# Reading a nanobody interface on a Hyphomicrobiaceae Tat signal protein

The target, a Tat pathway signal sequence domain protein from Hyphomicrobiaceae, or possibly one domain of it: MLLLGLGTAVAEEGNIAIELNKLEAHDKDCRAYFVIDNKNDNSYETLKLDIVLFRPDGVIGQRFAVELAPLKAKKRTVKLFDVAGTACDEVGSFLINEVLECKADSGEVSDCLQDISVSSRTDNQLTK

The starting nanobody: QVQLAESGGGLVQAGGSLRLSCAASGRTFSSYVMGWFRQAPGKERDFVAGISQFGDETYYADSVKGRFTITRDNYKNTLYLQMDSLKPEDTAVYYCKGVLPIYPAGVPLDVWGQGTLVTVSS

Modelled complex:
């Protein structure tokens, strides 16, 4: 029996890896760079997230509905988003609060949040 | 990118009601914070009402509180303004506006409709 695959496949590692790669000032906005690695054989036509922005002091600042699709199967994609009217030093962290809609080429997918893993290369956290 | 088109304007007597609609094209309507603005002849464009992306928070100008109700249907990609107890001072061109609080690089932050005229006769 495959003991190796059991631990990693069942565990916390998701097949949709979302990395907060960089925050960069852009005029009066904060530009966030997300690297999204879709390791699944499915492409995604819709991946809509409810995202909460926390201020550096940990208080909830803003809440967004953000579309990350399209995401091609077995491919890394870079997505850039500007947080309107927000300086990067006003950003504490991002939380993926909910998956609002998830639709693959195969149809609706009911538990995409479980398939998402998050990481950050910045001092700002990305959590779920 | 979303495009917005208002409808439902017209002539109505004071005390009457109208319902404005703002139809959105495109797949991203639910990402927008939405609002209604109005511009009376010779005046600046003024805020009327706003609604969050999720529909759970609404905001109103003092002049319309209790008379106007903003709602949205994210399934139908439509924003509404129910206007009751209309007054001659409500006469204006009404515009819907969408604002992305977080937006893809290179995409405009906001978008406006073309407007619909509401005339309230005394």
């Amino acid at each position: 029996m495959l003991l190796l695959g059991l631990g990693t496949a069942v565990a916390e590692e998701g097949n949709i890896a979302i990395e907060l790669n960089k925050l960069e000032a852009h005029d009066k906005d904060c530009r966030a760079y997300f690297v999204i690695d879709n390791k699944n054989d499915n492409s995604y036509e819709t991946l809509k997230l409810d995202i909460v922005l926390f201020r550096p002091d940990g208080v909830i600042g803003q809440r967004f509905a953000v579309e990350l699709a399209p995401l091609k199967a077995k491919k890394r994609t870079v997505k850039l988003f500007d947080v309107a009217g927000t300086a990067c030093d006003e950003v504490g962290s991002f939380l993926i609060n909910e998956v609002l809609e998830c639709k693959a080429d195969s149809g609706e997918v009911s538990d995409c949040l479980q398939d998402i893993s998050v990481s950050s290369r910045t001092d700002n956290q990305l959590t779920k | 990118q979303v495009q917005l088109a208002e409808s439902g304007g017209g002539l109505v007597q004071a005390g009457g009601s109208l319902r404005l609609s703002c139809a959105a094209s495109g797949r991203t309507f639910s990402s927008y914070v939405m609002g209604w603005f109005r511009q009376a002849p010779g005046k600046e464009r003024d805020f009327v009402a706003g609604i969050s992306q999720f529909g759970d928070e609404t905001y109103y100008a003092d002049s319309v509180k209790g008379r106007f109700t903003i709602t949205r249907d994210n399934y139908k990609n439509t924003l509404y303004l129910q206007m009751d107890s209309l007054k001659p001072e409500d006469t204006a061109v009404y515009y819907c506006k969408g604002v992305l609080p977080i937006y893809p690089a290179g995409v405009p932050l906001d978008v406006w409709g073309q407007g619909t005229l509401v005339t309230v006769s005394s």

The site lies almost entirely on target strands, where Phe64, Val66, Phe81 and Val83 form a hydrophobic patch accompanied by charged residues such as Asp29, Lys48, Arg63 and Asp82. All three nanobody CDRs touch the target, and numbering is sequential along each chain, not an antibody scheme. Nothing here is measured: every structure and outcome is a prediction.

## 1. Ile102Ala

Ile102, in CDR3, rests against target Phe64, Val66, Phe81 and Val83. The predicted affinity with Ile102Ala falls far below that of the starting design. No reliable pose emerges, probably because a methyl group is too small to cover this patch.

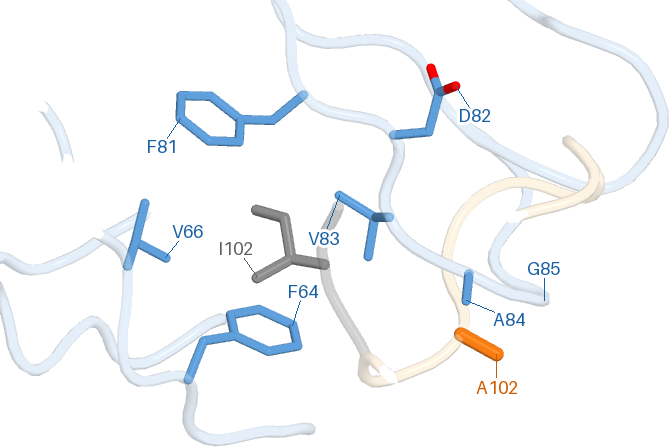
Ile102Ala laid onto the earlier pose near target Phe64, Val66, Phe81 and Val83, with the old side chain gray, the new one orange and target residues blue. Throughout, dashed lines are the polar contacts of just the one model drawn; the discussion ignores those that don't recur across predictions.

## 2. Leu100Gly

The binder's Leu100, in CDR3, only grazes target Ala84. With Leu100Gly, the modelled complex seems much more loosely bound. Its pose is uncertain, and so slight a contact hardly explains the loss; glycine may make the loop too flexible.

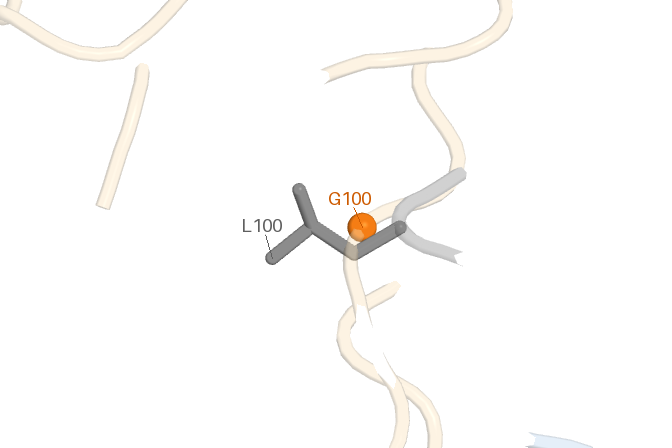
Leu100Gly laid onto the earlier pose, with no target residue close enough to draw.

## 3. Tyr103Phe

Tyr103, in CDR3, hydrogen-bonds to target Asp29, lies against Asp29, Asp82 and Ala84, and pairs backbones with Asp82. The Tyr103Phe variant's predicted grip is far looser than before. The binder cannot be placed with confidence. Only a hydroxyl is removed, which suggests that this acidic spot needs a hydrogen-bond donor.

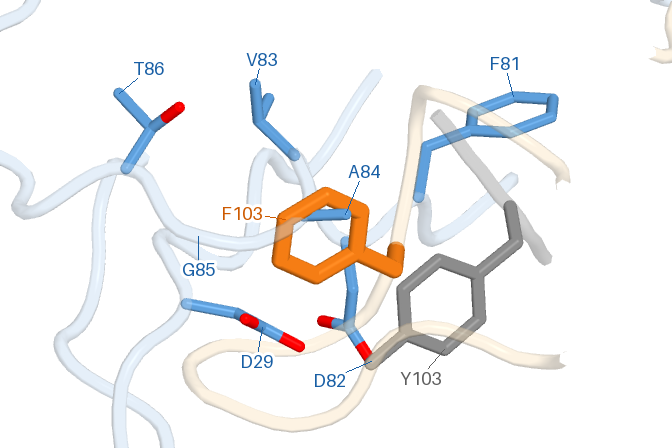
Tyr103Phe laid onto the earlier pose near target Asp29, Asp82 and Ala84.

## 4. Tyr103Arg

The same tyrosine, with its bond to target Asp29, now becomes arginine. After Tyr103Arg, the binder is predicted to hold on more tightly than the starting design does. Arg103 keeps the backbone bond and forms salt bridges with target Asp29 and Asp82, so a positively charged donor seems to suit these carboxylates. This becomes the best design so far.

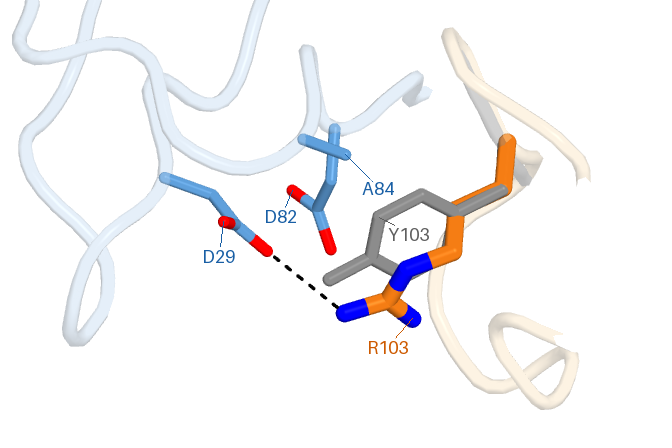
Tyr103Arg with target Asp29, Asp82 and Ala84.

## 5. Ser52Asn

Ser52, in CDR2, has no lasting contact with the target. There is reason to expect that Ser52Asn strengthens binding, and it is carried forward. Asn52 makes no stable contact either, but neighbouring Gln53 now meets target Ala65, while binder Arg27 loses a hydrogen bond to target Thr46. The benefit may come indirectly, through loop shape.

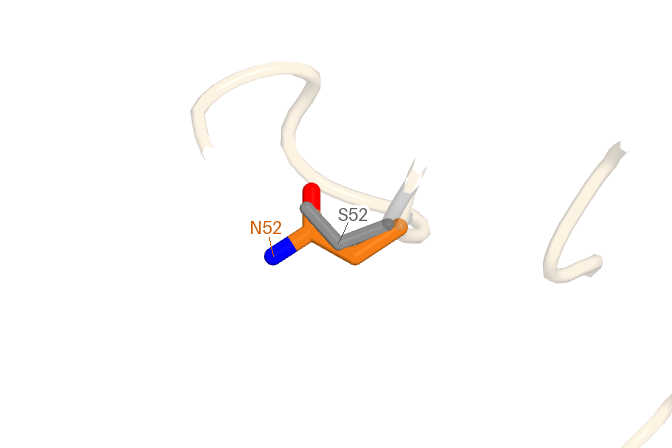
Ser52Asn, with no target residue close enough to draw.

## 6. Pro101Gly/Ile102Trp

In CDR3, Pro101 touches target Phe64 and pairs backbones with Ala84, while Ile102 covers the hydrophobic patch. Pro101Gly/Ile102Trp is expected to weaken the complex greatly. Trp102 reaches further, to target Phe34, Ile51 and Phe94, but Gly101 keeps only the backbone bond, and binder Thr28 leaves target Glu67. An oversized ring or a slackened loop could be responsible.

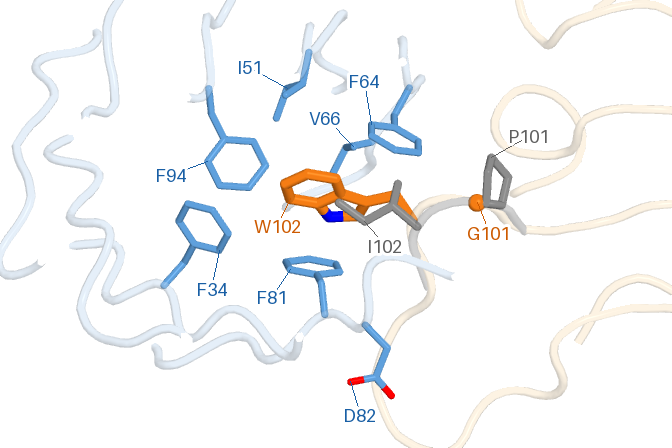
Pro101Gly/Ile102Trp with target Phe34, Ile51, Phe64, Val66, Phe81 and Phe94.

## 7. Arg27Asn/Pro104Trp

Arg27, in CDR1, lies against target Glu45 and bonds to its backbone; Pro104, in CDR3, rests on target Phe81. The computed affinity with Arg27Asn/Pro104Trp trails that of the best design so far by a wide margin. The Asn27 backbone bonds to target Lys48, and Trp104 touches Lys79 and Phe81. However, the Thr28 contact with target Glu67 and the Arg103 salt bridge to target Asp82 disappear. Losing proline may unsettle CDR3, though either mutation could be at fault.

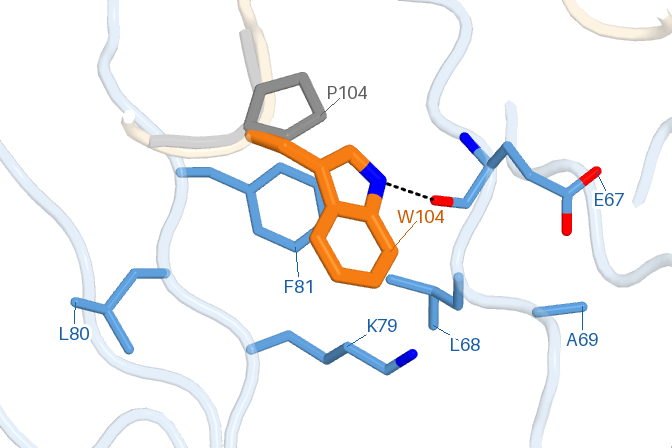
Pro104Trp with target Lys79, Leu80 and Phe81.

## 8. Ser30Gly/Phe54Ile

Ser30, in CDR1, hydrogen-bonds to target Lys48. Phe54, in CDR2, lies across target Asp50, Arg63, Phe64, Ala65 and Leu100. With Ser30Gly/Phe54Ile, the modelled complex seems far more loosely bound. No dependable pose remains. A hydroxyl and a flat ring are removed together, so their costs cannot be separated.

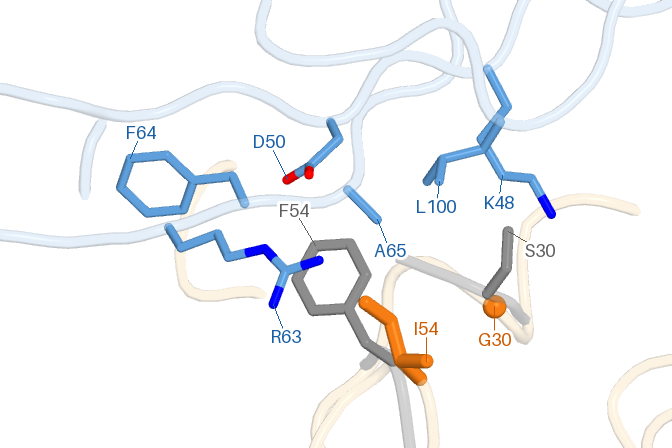
Ser30Gly/Phe54Ile with target Lys48, Asp50, Arg63, Phe64, Ala65 and Leu100.

## 9. Phe54Met/Pro101Asp

Binder Phe54 and Pro101 both touch target Phe64, from different loops. The Phe54Met/Pro101Asp variant's predicted grip is much looser than before, and its placement is unresolved. Flexible methionine may be a poor substitute for the ring, or aspartate may be unwelcome beside a hydrophobic surface.

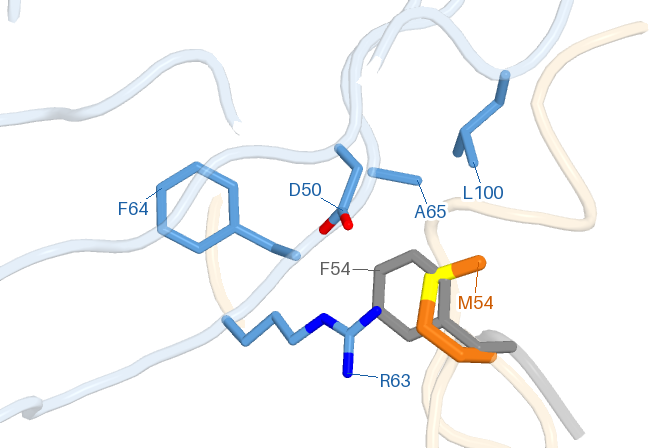
Phe54Met with target Asp50, Arg63, Phe64, Ala65 and Leu100.

## 10. Ser31Asn/Phe54Trp

Ser31, in CDR1, hydrogen-bonds to the backbone of target Ala65, which Phe54 also touches. After Ser31Asn/Phe54Trp, the binder is expected to hold on far more loosely than the best design so far. Asn31 meets Ala65 without that bond, Trp54 retains only target Arg63 and Phe64, and binder Thr28 leaves target Glu67. The larger ring appears to fit badly, although Asn31 may contribute.

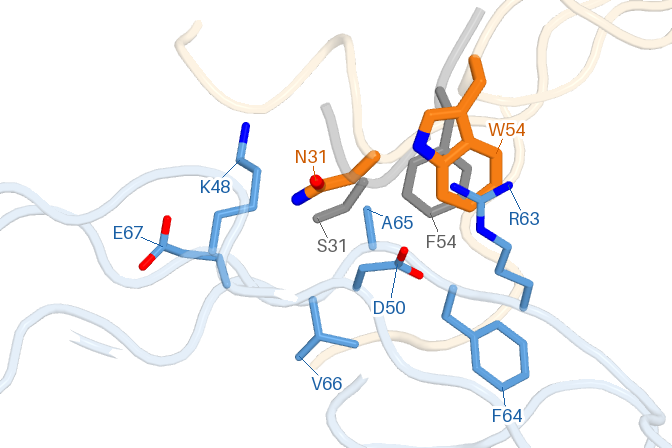
Ser31Asn/Phe54Trp with target Asp50, Arg63, Phe64, Ala65 and Val66.

## 11. Ser31Leu/Ile102Phe

Ser31 supplies its bond to target Ala65, and Ile102 sits on the hydrophobic patch. There is reason to expect that Ser31Leu/Ile102Phe makes binding stronger, and both mutations are kept. Leu31 lies along target Ala65, Val66 and Glu67, while Phe102 extends the patch contacts to target Phe34 and Phe94. The added nonpolar burial apparently outweighs the loss of the serine's bond and of contacts from binder Arg27, Thr28 and Gln53 to target Glu45, Glu67 and Arg63, respectively.

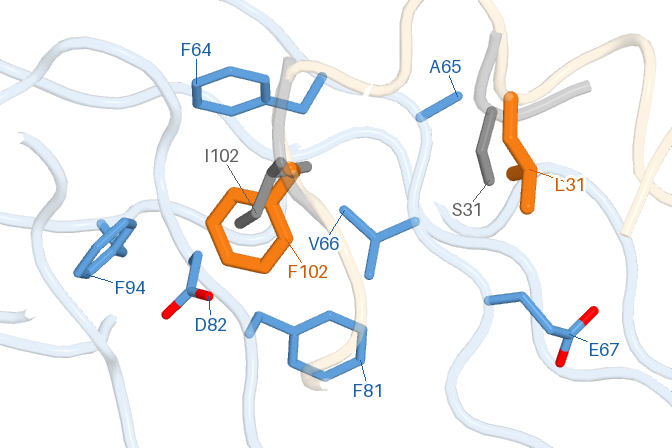
Ser31Leu/Ile102Phe with target Phe64, Ala65, Val66, Glu67, Phe81 and Phe94.

## 12. Phe54Val

Phe54, spanning target Asp50, Arg63, Phe64, Ala65 and Leu100, now changes alone. Phe54Val is expected to weaken the complex severely. Valine merely brushes Arg63, and a new contact between binder Gln53 and target Phe64 does not compensate. This isolates the importance of Phe54, whose flat ring probably matches a surface that valine cannot span.

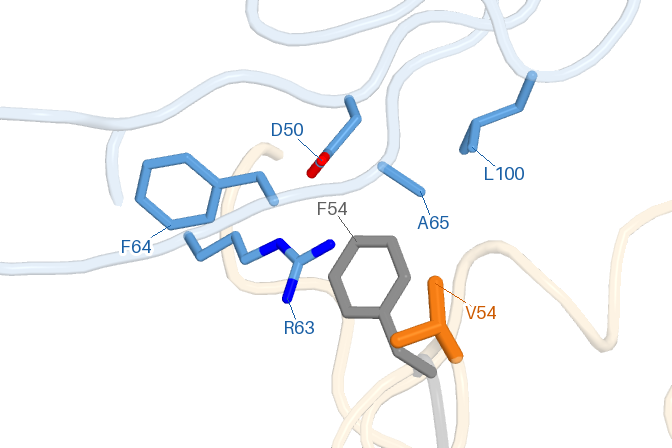
Phe54Val with target Asp50, Arg63, Phe64, Ala65 and Leu100.

## 13. Leu31Met/Arg103Leu

Leu31 lines target Ala65 through Glu67, and Arg103 pairs with target Asp29 and Asp82. The predicted affinity with Leu31Met/Arg103Leu falls far short of that of the best design so far. No trustworthy pose is found. Leu103, like phenylalanine earlier, offers the aspartates no side-chain donor, making it the likelier cause, though Met31 is not tested alone.

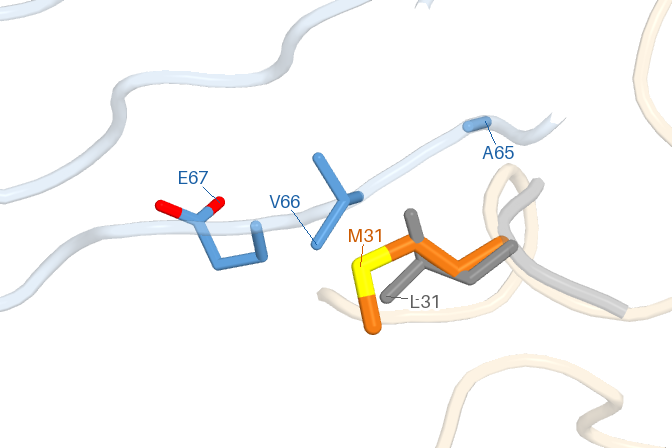
Leu31Met with target Ala65, Val66 and Glu67.

## 14. Pro104Lys

Pro104 sits against target Phe81. With Pro104Lys, the modelled complex seems much more loosely bound. Lysine keeps that contact but brings a positive charge near target Lys79. Repulsion is plausible, and since the variant carrying Trp104 also fares badly, proline's restraint on the backbone may matter too.

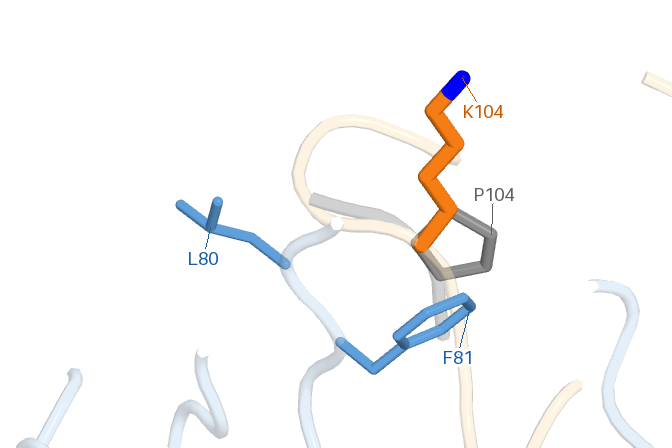
Pro104Lys with target Leu80 and Phe81.

## 15. Pro101Leu/Phe102Met

Pro101 contacts target Phe64 and Ala84, beside Phe102 on the hydrophobic patch. The Pro101Leu/Phe102Met variant's predicted grip is about the same as before, and it is not carried forward. Leu101 preserves the proline's contacts, while Met102 gives up target Val83 and Phe94. Binder Leu31 gains target Lys48, and Gln53 regains its bond to the target's Arg63 backbone. These gains may offset the losses.

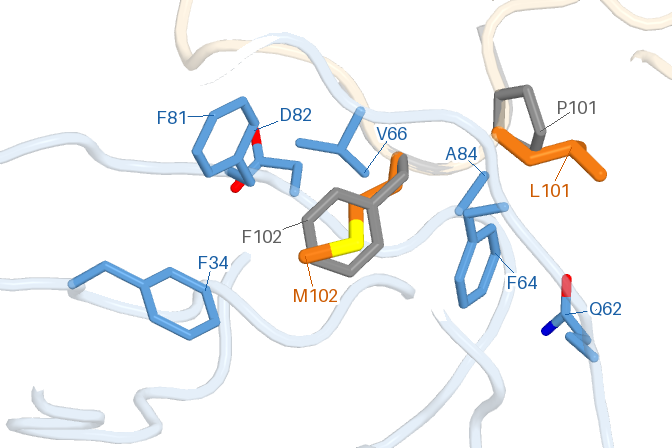
Pro101Leu/Phe102Met with target Phe34, Phe64, Val66, Phe81 and Ala84.

## 16. Leu100Asn

The binder's Leu100 still makes only glancing contact with target Ala84. After Leu100Asn, the binder is predicted to hold on more tightly than the best design so far, which it replaces. Asn100 has no persistent target contact, so the interface offers no explanation. Perhaps a polar side chain suits this position without loosening the loop as glycine might.

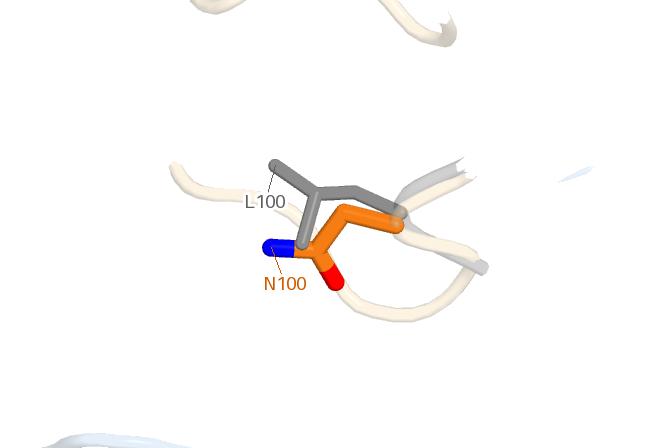
Leu100Asn, with no target residue close enough to draw.

## 17. Phe102Ile

Phe102 touches target Phe34, Phe64, Val66, Phe81, Val83 and Phe94. There is reason to expect that Phe102Ile, restoring the starting residue, makes binding weaker. Isoleucine no longer reaches Phe34 or Phe94, and Phe102 stays. This reversal credits the ring with a benefit of its own, probably from filling the patch more fully.

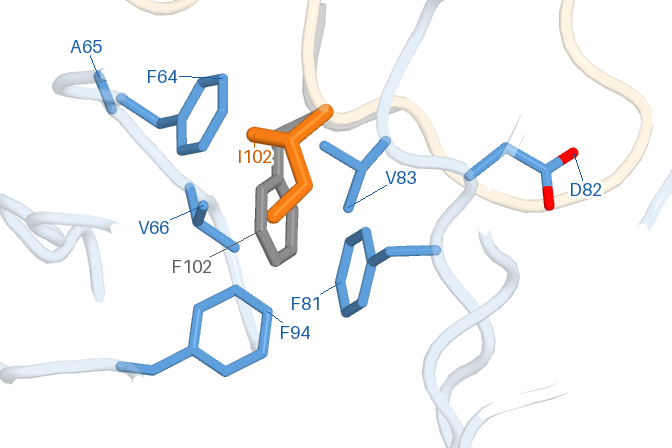
Phe102Ile with target Phe64, Val66, Phe81, Val83 and Phe94.

## The best design and what the target wants

The best design overall is variant 16, which carries Ser31Leu/Ser52Asn/Leu100Asn/Ile102Phe/Tyr103Arg. It is predicted to bind far better than the starting nanobody, and its interface is modelled with confidence.

Its sequence: QVQLAESGGGLVQAGGSLRLSCAASGRTFSLYVMGWFRQAPGKERDFVAGINQFGDETYYADSVKGRFTITRDNYKNTLYLQMDSLKPEDTAVYYCKGVNPFRPAGVPLDVWGQGTLVTVSS

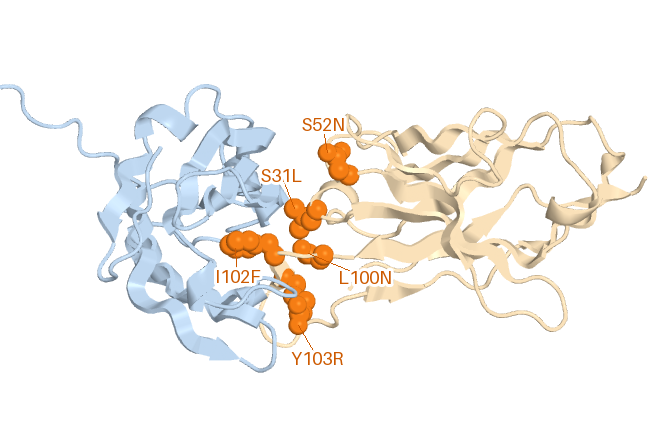
The whole final complex, with the target pale blue, the binder pale orange and side chains that differ from the start as orange spheres.

The predictions favor an interface carried by binder positions 54, 102 and 103. Position 54 prefers phenylalanine across target Arg63 through Ala65, and every variant replacing it fares much worse. Position 102 needs a substantial hydrophobe for the patch around target Phe64 and Phe81: phenylalanine beats isoleucine, and methionine is tolerated alongside Leu101. Position 103 wants a donor for target Asp29, preferably arginine. In the final model Arg103 keeps that salt bridge, though not the one to Asp82.

Around these, the favored design pairs the backbones of binder residues 101, 103 and 105 with target Ala84, Asp82 and Leu80. It retains Pro104 and a nonpolar residue at 101, while binder Arg27, Ser30 and Asp56 engage target Glu101, Lys48 and Arg63, respectively. Leu31 fits along the target strand, although its own contribution is never isolated. Asparagines at binder positions 52 and 100 appear to help indirectly.

The predictions argue against glycine at binder position 100, alanine at 102, nonpolar residues at 103 and lysine at 104, near target Lys79. Bulk alone is no guide: every variant introducing tryptophan is predicted to bind much more weakly, though each also carries another mutation.